Designing a minibinder against ribosomal protein uL14

This site on the large ribosomal subunit protein uL14 posed a problem of mixed chemistry. Its strands exposed greasy isoleucines among acidic and basic side chains, so a binder had to cover nonpolar surface while accommodating charges of both signs.

The target sequence: MKAISVNPSKGIQTGSIIRCIDNTGAKKLEVIAVRGFKGIRKRHPSAGVGGVVICAVKSGDQKIKHEIVKAVVVTQKKEFLRANGVRIKFPENTAVLIQDNMEPRGKLIKGMIAKEVVERFPMIGKIASTII

The starting minibinder, 86 residues long: LRIVKALKRKIKYLIEESKPSEEDVRRIERLADRYERDLRSGKMSLRRHRRYEREFKRLFKKAGIKWGRSMKSYFKVMHELLEEMQ

This is the structural model for those sequences.
């Protein structure tokens, strides 16, 4: 049975600025909500690799700037433990945009993504250049 | 709530872009303020939230502001979040 990554350490909370690494035109995203968290007004919800967040596009192409979008966290700076016992961290927090059907909004990812993302979102894996 | 602040920023941007009448701006801003207060109360029902969406759509149409992808996404996300709270 394939082990599911158990509760990666969560380093991204509402208010965090993360980089968008797909080719949608979005550059910086502000996290405004985390999916699957009870109570939208409660304590600071957080997300890690593989998590779905709702963001406002803070910078990027004029056509996408200020949009409210869904995104998947694909890397995180905070170290987490993989099921095989390896500890891993990435140099920055990044995300890619998704549509309502959970498919990627962009066509190309420039940069690395964690393999845990591909396990949950296979379509993102198809456009990724580097899976770590 | 950051999600409501993000909505209000998007609305402000759309207003600046389309430059509707001052009366239309005031109506939209009042609705946004009422919506925020209602949401902050913690007692927003899904039914009442759908009514806000309809009112925002009506005011946008009257003001000549396009109901774009971002507005659709916001309300879809909020409906999902409110449903999860049930």
């Amino acid at each position: 049975m394939k082990a599911i990554s158990v509760n990666p350490s969560k380093g991204i909370q509402t208010g965090s600025i993360i980089r968008c690494i797909d080719n949608t035109g979005a550059k910086k995203l502000e996290v405004i909500a985390v999916r699957g968290f009870k109570g939208i007004r409660k304590r600071h919800p957080s997300a890690g690799v593989g998590g779905v967040v709702i963001c406002a596009v803070k910078s990027g192409d004029q056509k996408i700037k200020h949009e409210i979008v869904k995104a998947v966290v694909v890397t995180q700076k905070k170290e987490f433990l993989r099921a095989n016992g390896v500890r891993i961290k990435f140099p920055e927090n990044t995300a890619v945009l998704i549509q309502d059907n959970m498919e990627p909004r962009g066509k190309l990812i420039k940069g690395m993504i964690a393999k845990e993302v591909v396990e949950r979102f296979p379509m993102i894996g198809k456009i990724a250049s580097t899976i770590i | 709530l950051r999600i409501v602040k993000a909505l209000k920023r998007k609305i402000k941007y759309l207003i600046e872009e389309s430059k509707p009448s001052e009366e239309d701006v005031r109506r939209i801003e009042r609705l946004a303020d009422r919506y925020e207060r209602d949401l902050r109360s913690g007692k927003m029902s899904l039914r009442r939230h759908r009514r806000y969406e309809r009112e925002f759509k009506r005011l946008f149409k009257k003001a000549g502001i396009k109901w774009g992808r971002s507005m659709k996404s916001y309300f879809k996300v909020m409906h999902e979040l409110l449903e999860e709270m049930q």

Every structure and effect described here was computed, and none was confirmed by experiment.

The binder initially met the target with two helices. Helix 1 lay against the target's E30, I32 and H66, while helix 4 covered the target's I54 and I68 and offered glutamates to target R35 and K70. Each mutant was made from the best design so far, called the reference, and compared with it.

The first mutant changed R to P at position 2 and K to A at position 10, and its predicted affinity was far higher. The binder's R2 had touched the target's T14, G15 and I32 and formed a salt bridge with E30, whereas proline kept only I32. Alanine just grazed the target's H66, where lysine had rested. Helix 4 adjusted too: its R69 gained a salt bridge to target E67 and its S73 a hydrogen bond to the backbone of target I68, although its E80 lost target R35. Shedding two long, positive side chains may have let the binder settle better. Both mutations were carried forward.

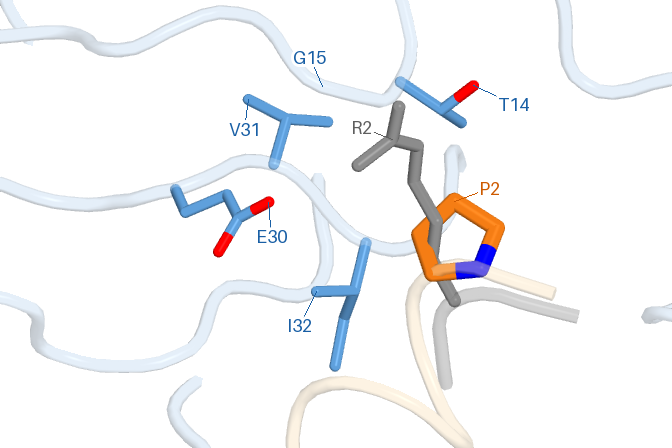
R to P at position 2 near target T14, E30 and I32, with the old side chain in gray, the new one in orange and target residues in blue. Dashes in these pictures mark polar contacts in a single prediction; only those that persist from model to model count as bonds in the text.

Bearing R to P at position 69 and K to E at position 76, the binder was predicted to bind far less strongly. Its R69 and K76 had formed salt bridges with the target's E67 and D100, respectively. The mutant could not be placed reliably, but proline would remove one charge pair and glutamate could turn the other into a repulsion.

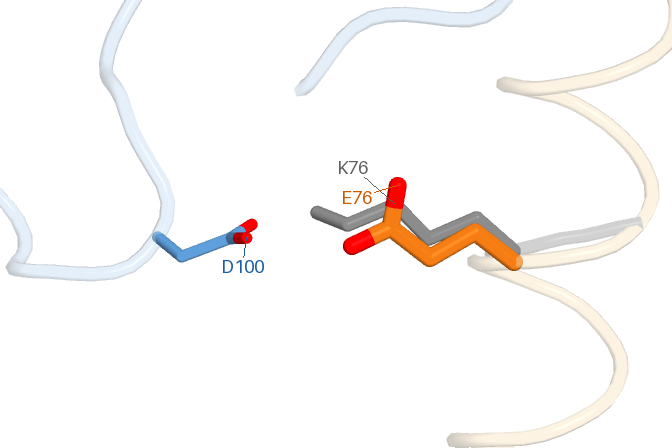
K to E at position 76 beside target D100, with the mutant laid onto the reference's pose.

With A to L at position 6 and G to Q at position 42, binding was expected to be much poorer. The binder's A6 had lightly touched the target's I32, A56 and I68, and its loop residue G42 had brushed target R41. No dependable arrangement emerged for the mutant. Leucine may have been too bulky, or the loop may have needed glycine's flexibility.

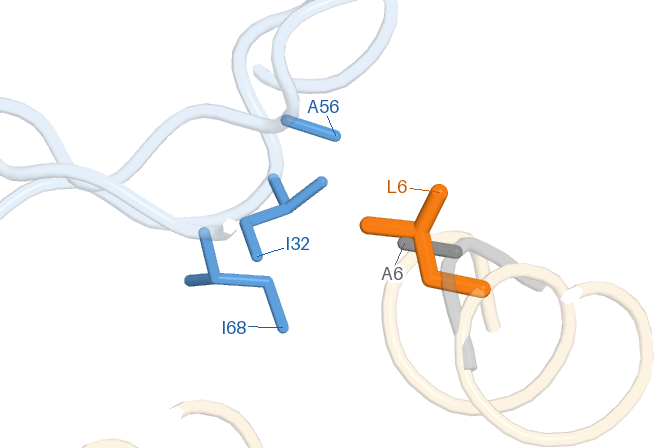
A to L at position 6, with target I32, A56 and I68.

Changing Y to N at position 13 and R to W at position 69 gave a far lower computed affinity. The binder's Y13 had hydrogen-bonded to target Q62 and leaned on target H66, while its R69 paired with target E67. The new contacts were uncertain, and losing either the ring or the charge could have been responsible.

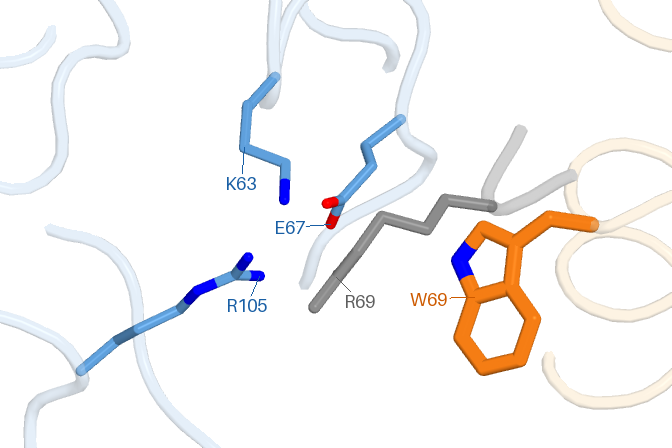
R to W at position 69, with target K63, E67 and R105.

Carrying S to P at position 70, the binder was modelled as binding more strongly. Both side chains sat against the target's H66, so the contacts did not explain the gain. Proline restricts the backbone and may have held this part of helix 4 in a suitable shape. This mutant became the reference.

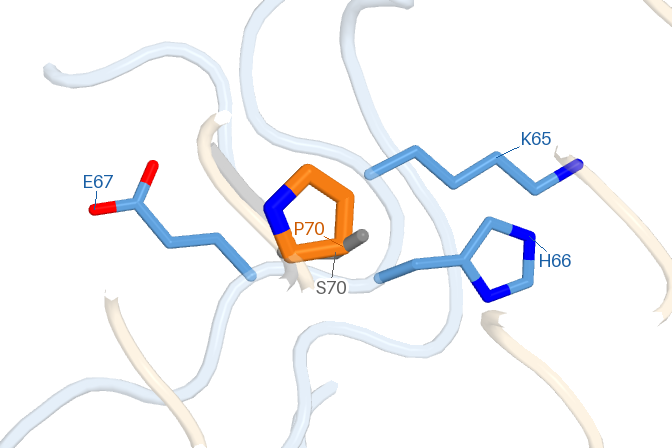
S to P at position 70, with target K65, H66 and E67.

When A to G at position 6 was combined with R to K at position 69, predicted binding was much poorer. Glycine lost alanine's light contacts with the target's I32 and I68, keeping only A56, and may also have loosened helix 1. Lysine lost both the packing and the salt bridge with target E67, yet stayed near the positive target R105. Here, keeping the charge was not enough to keep the pairing.

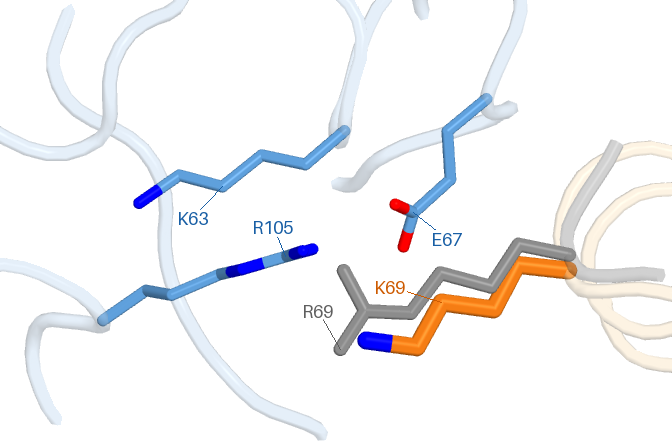
R to K at position 69, with target K63, E67 and R105.

For V to A at position 77, the computed affinity was about the same as the reference's. Valine had nestled against the target's I54 and I68, which alanine only skimmed. New packing of binder L81 on target A33 and binder E84 on target R35 may have compensated. The reference kept valine.

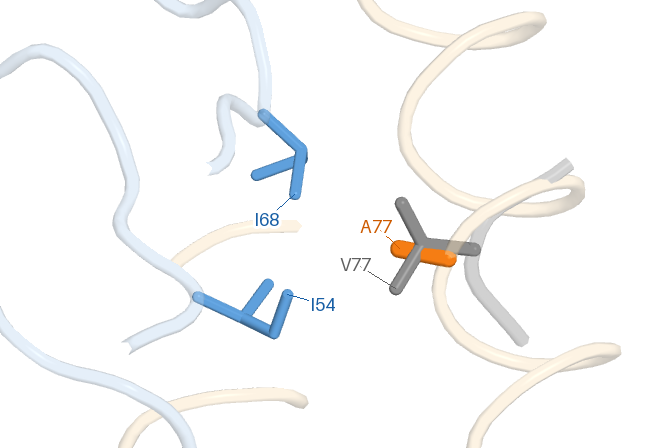
V to A at position 77, with target I54 and I68.

With Y to W at position 74, the binder was predicted to bind with roughly unchanged strength. Either aromatic side chain lay against the target's I68, and the larger one found no additional partner. Tyrosine apparently covered that isoleucine well enough, and it stayed.

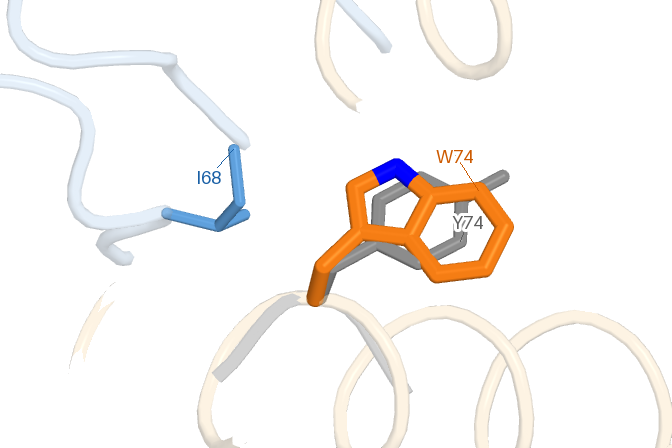
Y to W at position 74, with target I68.

Pairing E to K at position 23 with V to A at position 77 was expected to leave binding comparable. Position 23, on the binder's helix 2, made no lasting target contact with either charge. Alanine again eased away from the target's I54 and I68, and binder L81 again reached target A33. Neither mutation was kept.

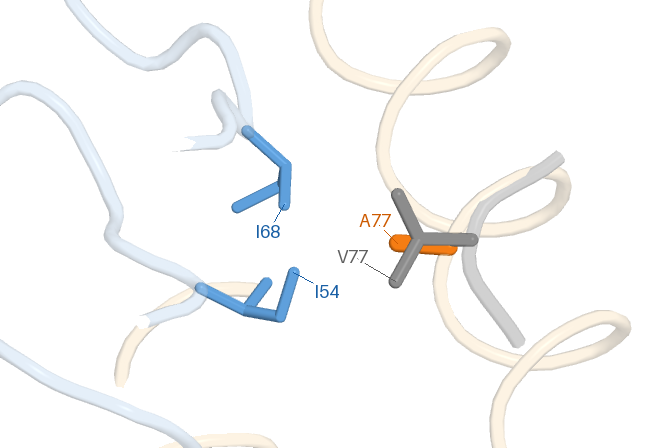
V to A at position 77 in the double mutant, with target I54 and I68.

The mutant with R to P at position 69 and E to Y at position 80 had a far lower predicted affinity. In the reference, binder R69 paired with target E67, and binder E80 paired with target K70 despite the nearby acidic target D100. The mutant's placement was unreliable, but neither new residue carried a charge to sustain those bridges.

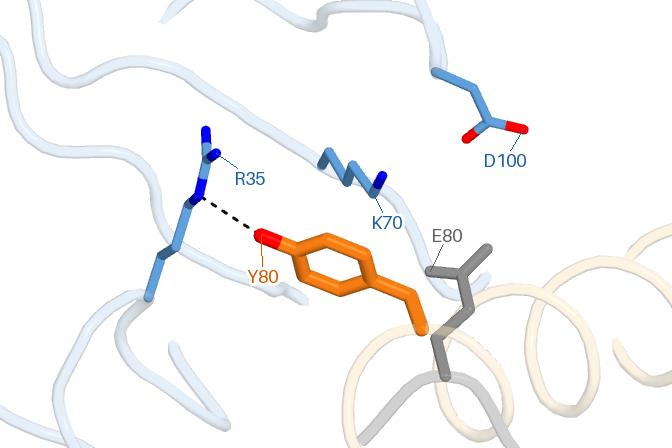
E to Y at position 80, with target R35, K70 and D100.

Bearing E to R at position 80 and E to D at position 84, the binder was computed to bind far more weakly. Arginine replaced the salt bridge to target K70 with a positive charge close to both K70 and R35 of the target. The shorter aspartate still paired with target R35. That pointed to repulsion at position 80 as the likelier cause, though the mutations were not tested separately.

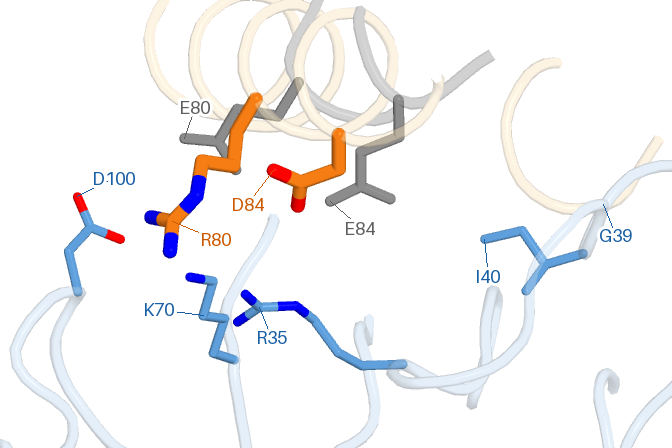
E to R at position 80 and E to D at position 84, with target R35, K70 and D100.

With Y to H at position 13 and S to W at position 73, binding was expected to be much poorer. The binder's Y13 had rested on target H66, while its S73 sat against target I68 and hydrogen-bonded to that residue's backbone. The mutant gave no trustworthy structure of the complex. Tryptophan may have been too large for a spot so near the target's main chain, and histidine may have covered H66 less well than tyrosine.

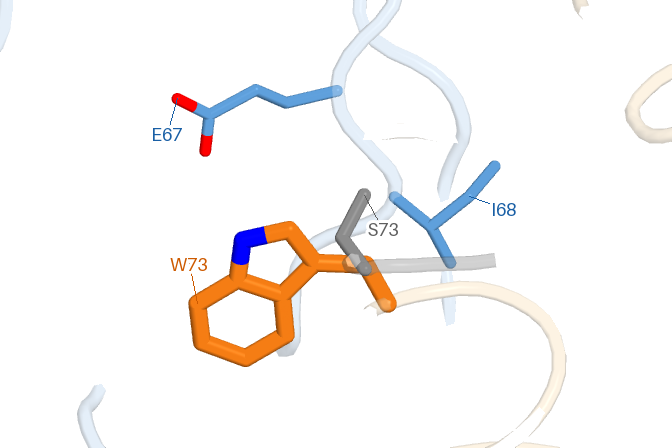
S to W at position 73, with target E67 and I68.

For E to F at position 84, the predicted affinity fell far below the reference's. The glutamate's salt bridge to target R35 disappeared, and the phenyl ring lay against target R41 instead. Packing against one arginine seemed a poor substitute for a charge pair with the other. As a single mutation, this made a more direct case for an acidic residue here than any double mutant could.

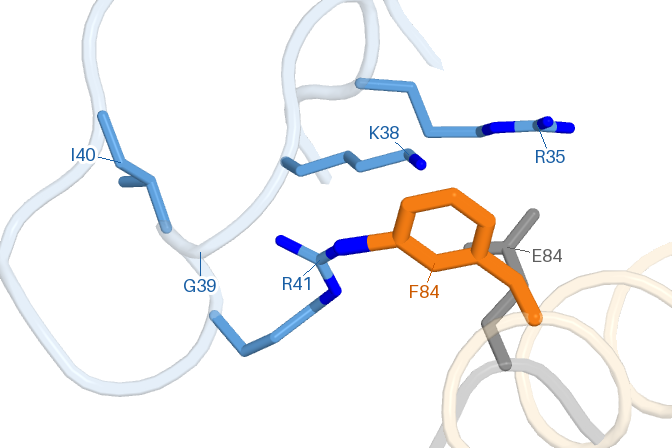
E to F at position 84, with target R35, I40 and R41.

Carrying P to A at position 2 and Y to F at position 13, the binder was modelled as binding about as strongly as before. Alanine met target I32 as proline had. Phenylalanine kept a ring against target H66 and also touched target Q62, suggesting that tyrosine's hydroxyl group contributed little at this stage. The reference stayed as it was.

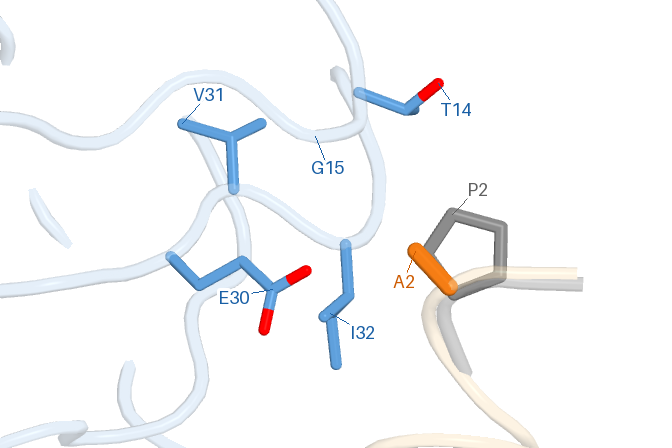
P to A at position 2, with target T14, E30 and I32.

When A to K at position 6 was made along with V to M at position 77, binding was predicted to be far poorer. Both original residues were compact and faced nonpolar surface, binder A6 near the target's I32, A56 and I68, and binder V77 on the target's I54 and I68. Where the mutant sat was uncertain. Lysine would bring length and charge into a greasy patch, and methionine might have crowded the isoleucines.

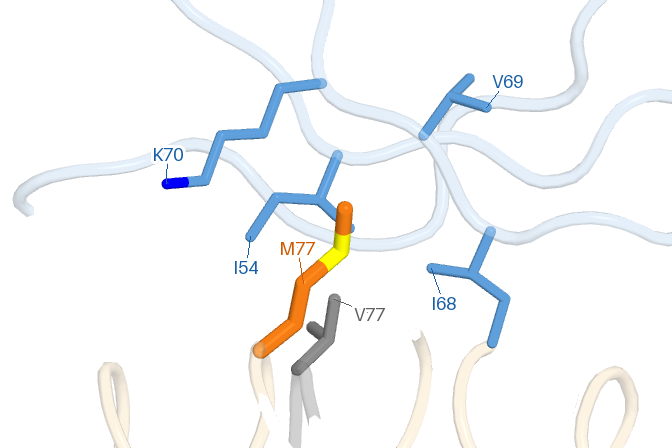
V to M at position 77, with target I54, I68 and K70.

The mutant with P to N at position 2 and A to I at position 10 had about the same computed affinity as the reference. Asparagine kept the contact with target I32 and added packing and a hydrogen bond with target T14. Isoleucine reached target I68, whereas alanine had only brushed target H66. The added contacts brought no clear benefit, for reasons the structure did not reveal, and neither mutation was retained.

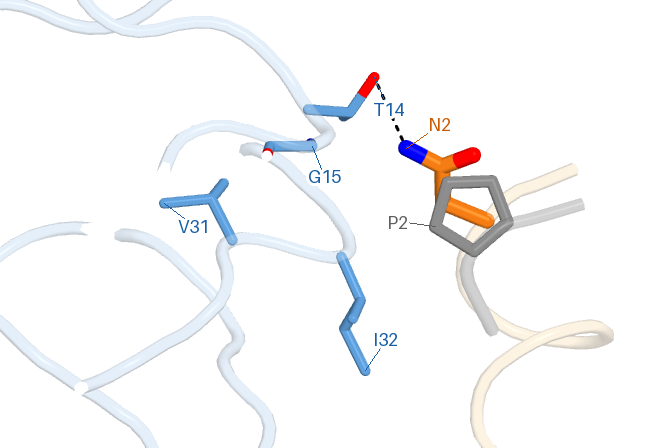
P to N at position 2, with target T14 and I32.

Bearing Y to W at position 13 and G to R at position 64, the binder was predicted to bind more strongly. Tryptophan lay against target H66 just as tyrosine had, and position 64, in a binder loop, had no persistent target contact before or after. The broader ring may have covered the histidine better, or arginine may have altered the loop's shape, but the contacts could not distinguish these possibilities. Both mutations entered the reference.

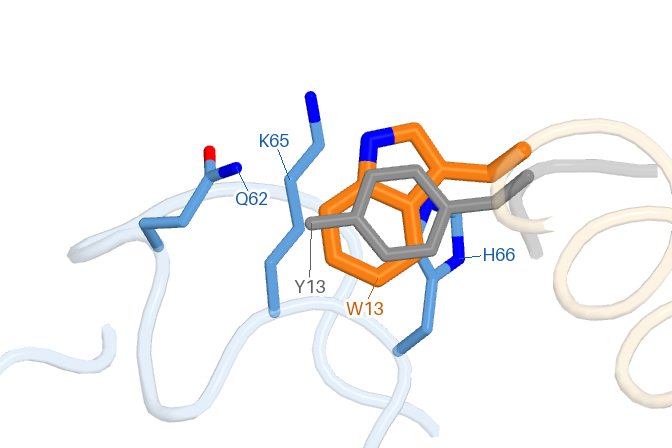
Y to W at position 13, with target Q62, K65 and H66.

With L to H at position 14, binding was expected to be poorer. Neither side chain consistently touched the target. Elsewhere, binder P2 gained contact with target T14 and binder V77 with target I54, which did not account for the decline. Leucine may have helped support helix 1 within the binder's own fold, a job less suited to polar histidine. The reference kept leucine.

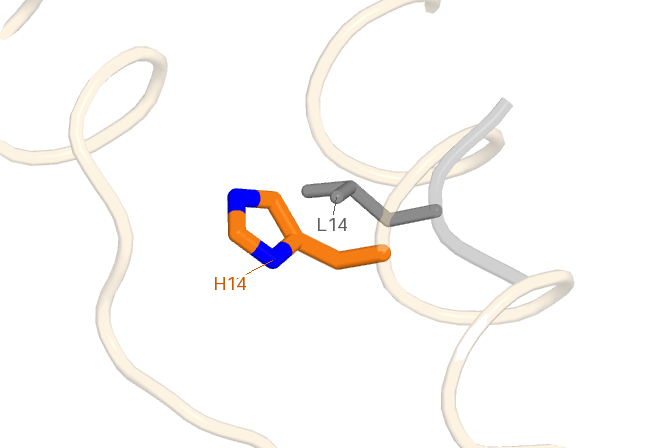
L to H at position 14, with no target residue close enough to be drawn.

The best design overall was therefore the one carrying R to P at position 2, K to A at position 10, Y to W at position 13, G to R at position 64 and S to P at position 70. Its predicted binding was far better than that of the start, and its interface was modelled with confidence.

The final sequence: LPIVKALKRAIKWLIEESKPSEEDVRRIERLADRYERDLRSGKMSLRRHRRYEREFKRLFKKARIKWGRPMKSYFKVMHELLEEMQ

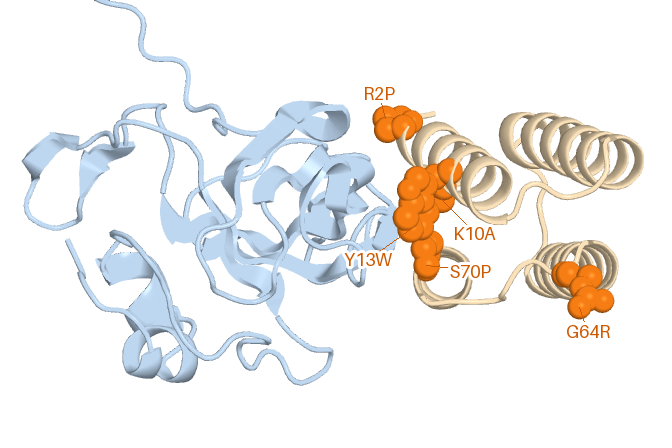
The whole final complex, with the target in pale blue, the binder in pale orange and the side chains that differ from the start as orange spheres.

Taken together, the predictions favored a binder that covered the target's isoleucines with mostly compact side chains and surrounded them with matched charges. On helix 1, that meant P2 and I3 against target I32, R9 paired with target E30, alanine at position 6, an uncharged residue at position 10, and an aromatic ring at position 13 over target H66. On helix 4, it meant proline at position 70 against the same histidine, with S73, an aromatic residue at position 74 and valine or alanine at position 77 around target I68. The favored charges were R69 for target E67, K76 for target D100, E80 for target K70 and E84 for target R35.

The clearest things to avoid, each seen in a single mutant, were trading the acid at position 84 for a nonpolar ring and replacing the leucine at position 14 with histidine. Double mutants also argued, less directly, against replacing the binder's R69, reversing its charges at positions 76 or 80, adding bulk at positions 6 or 73, and trimming position 6 to glycine.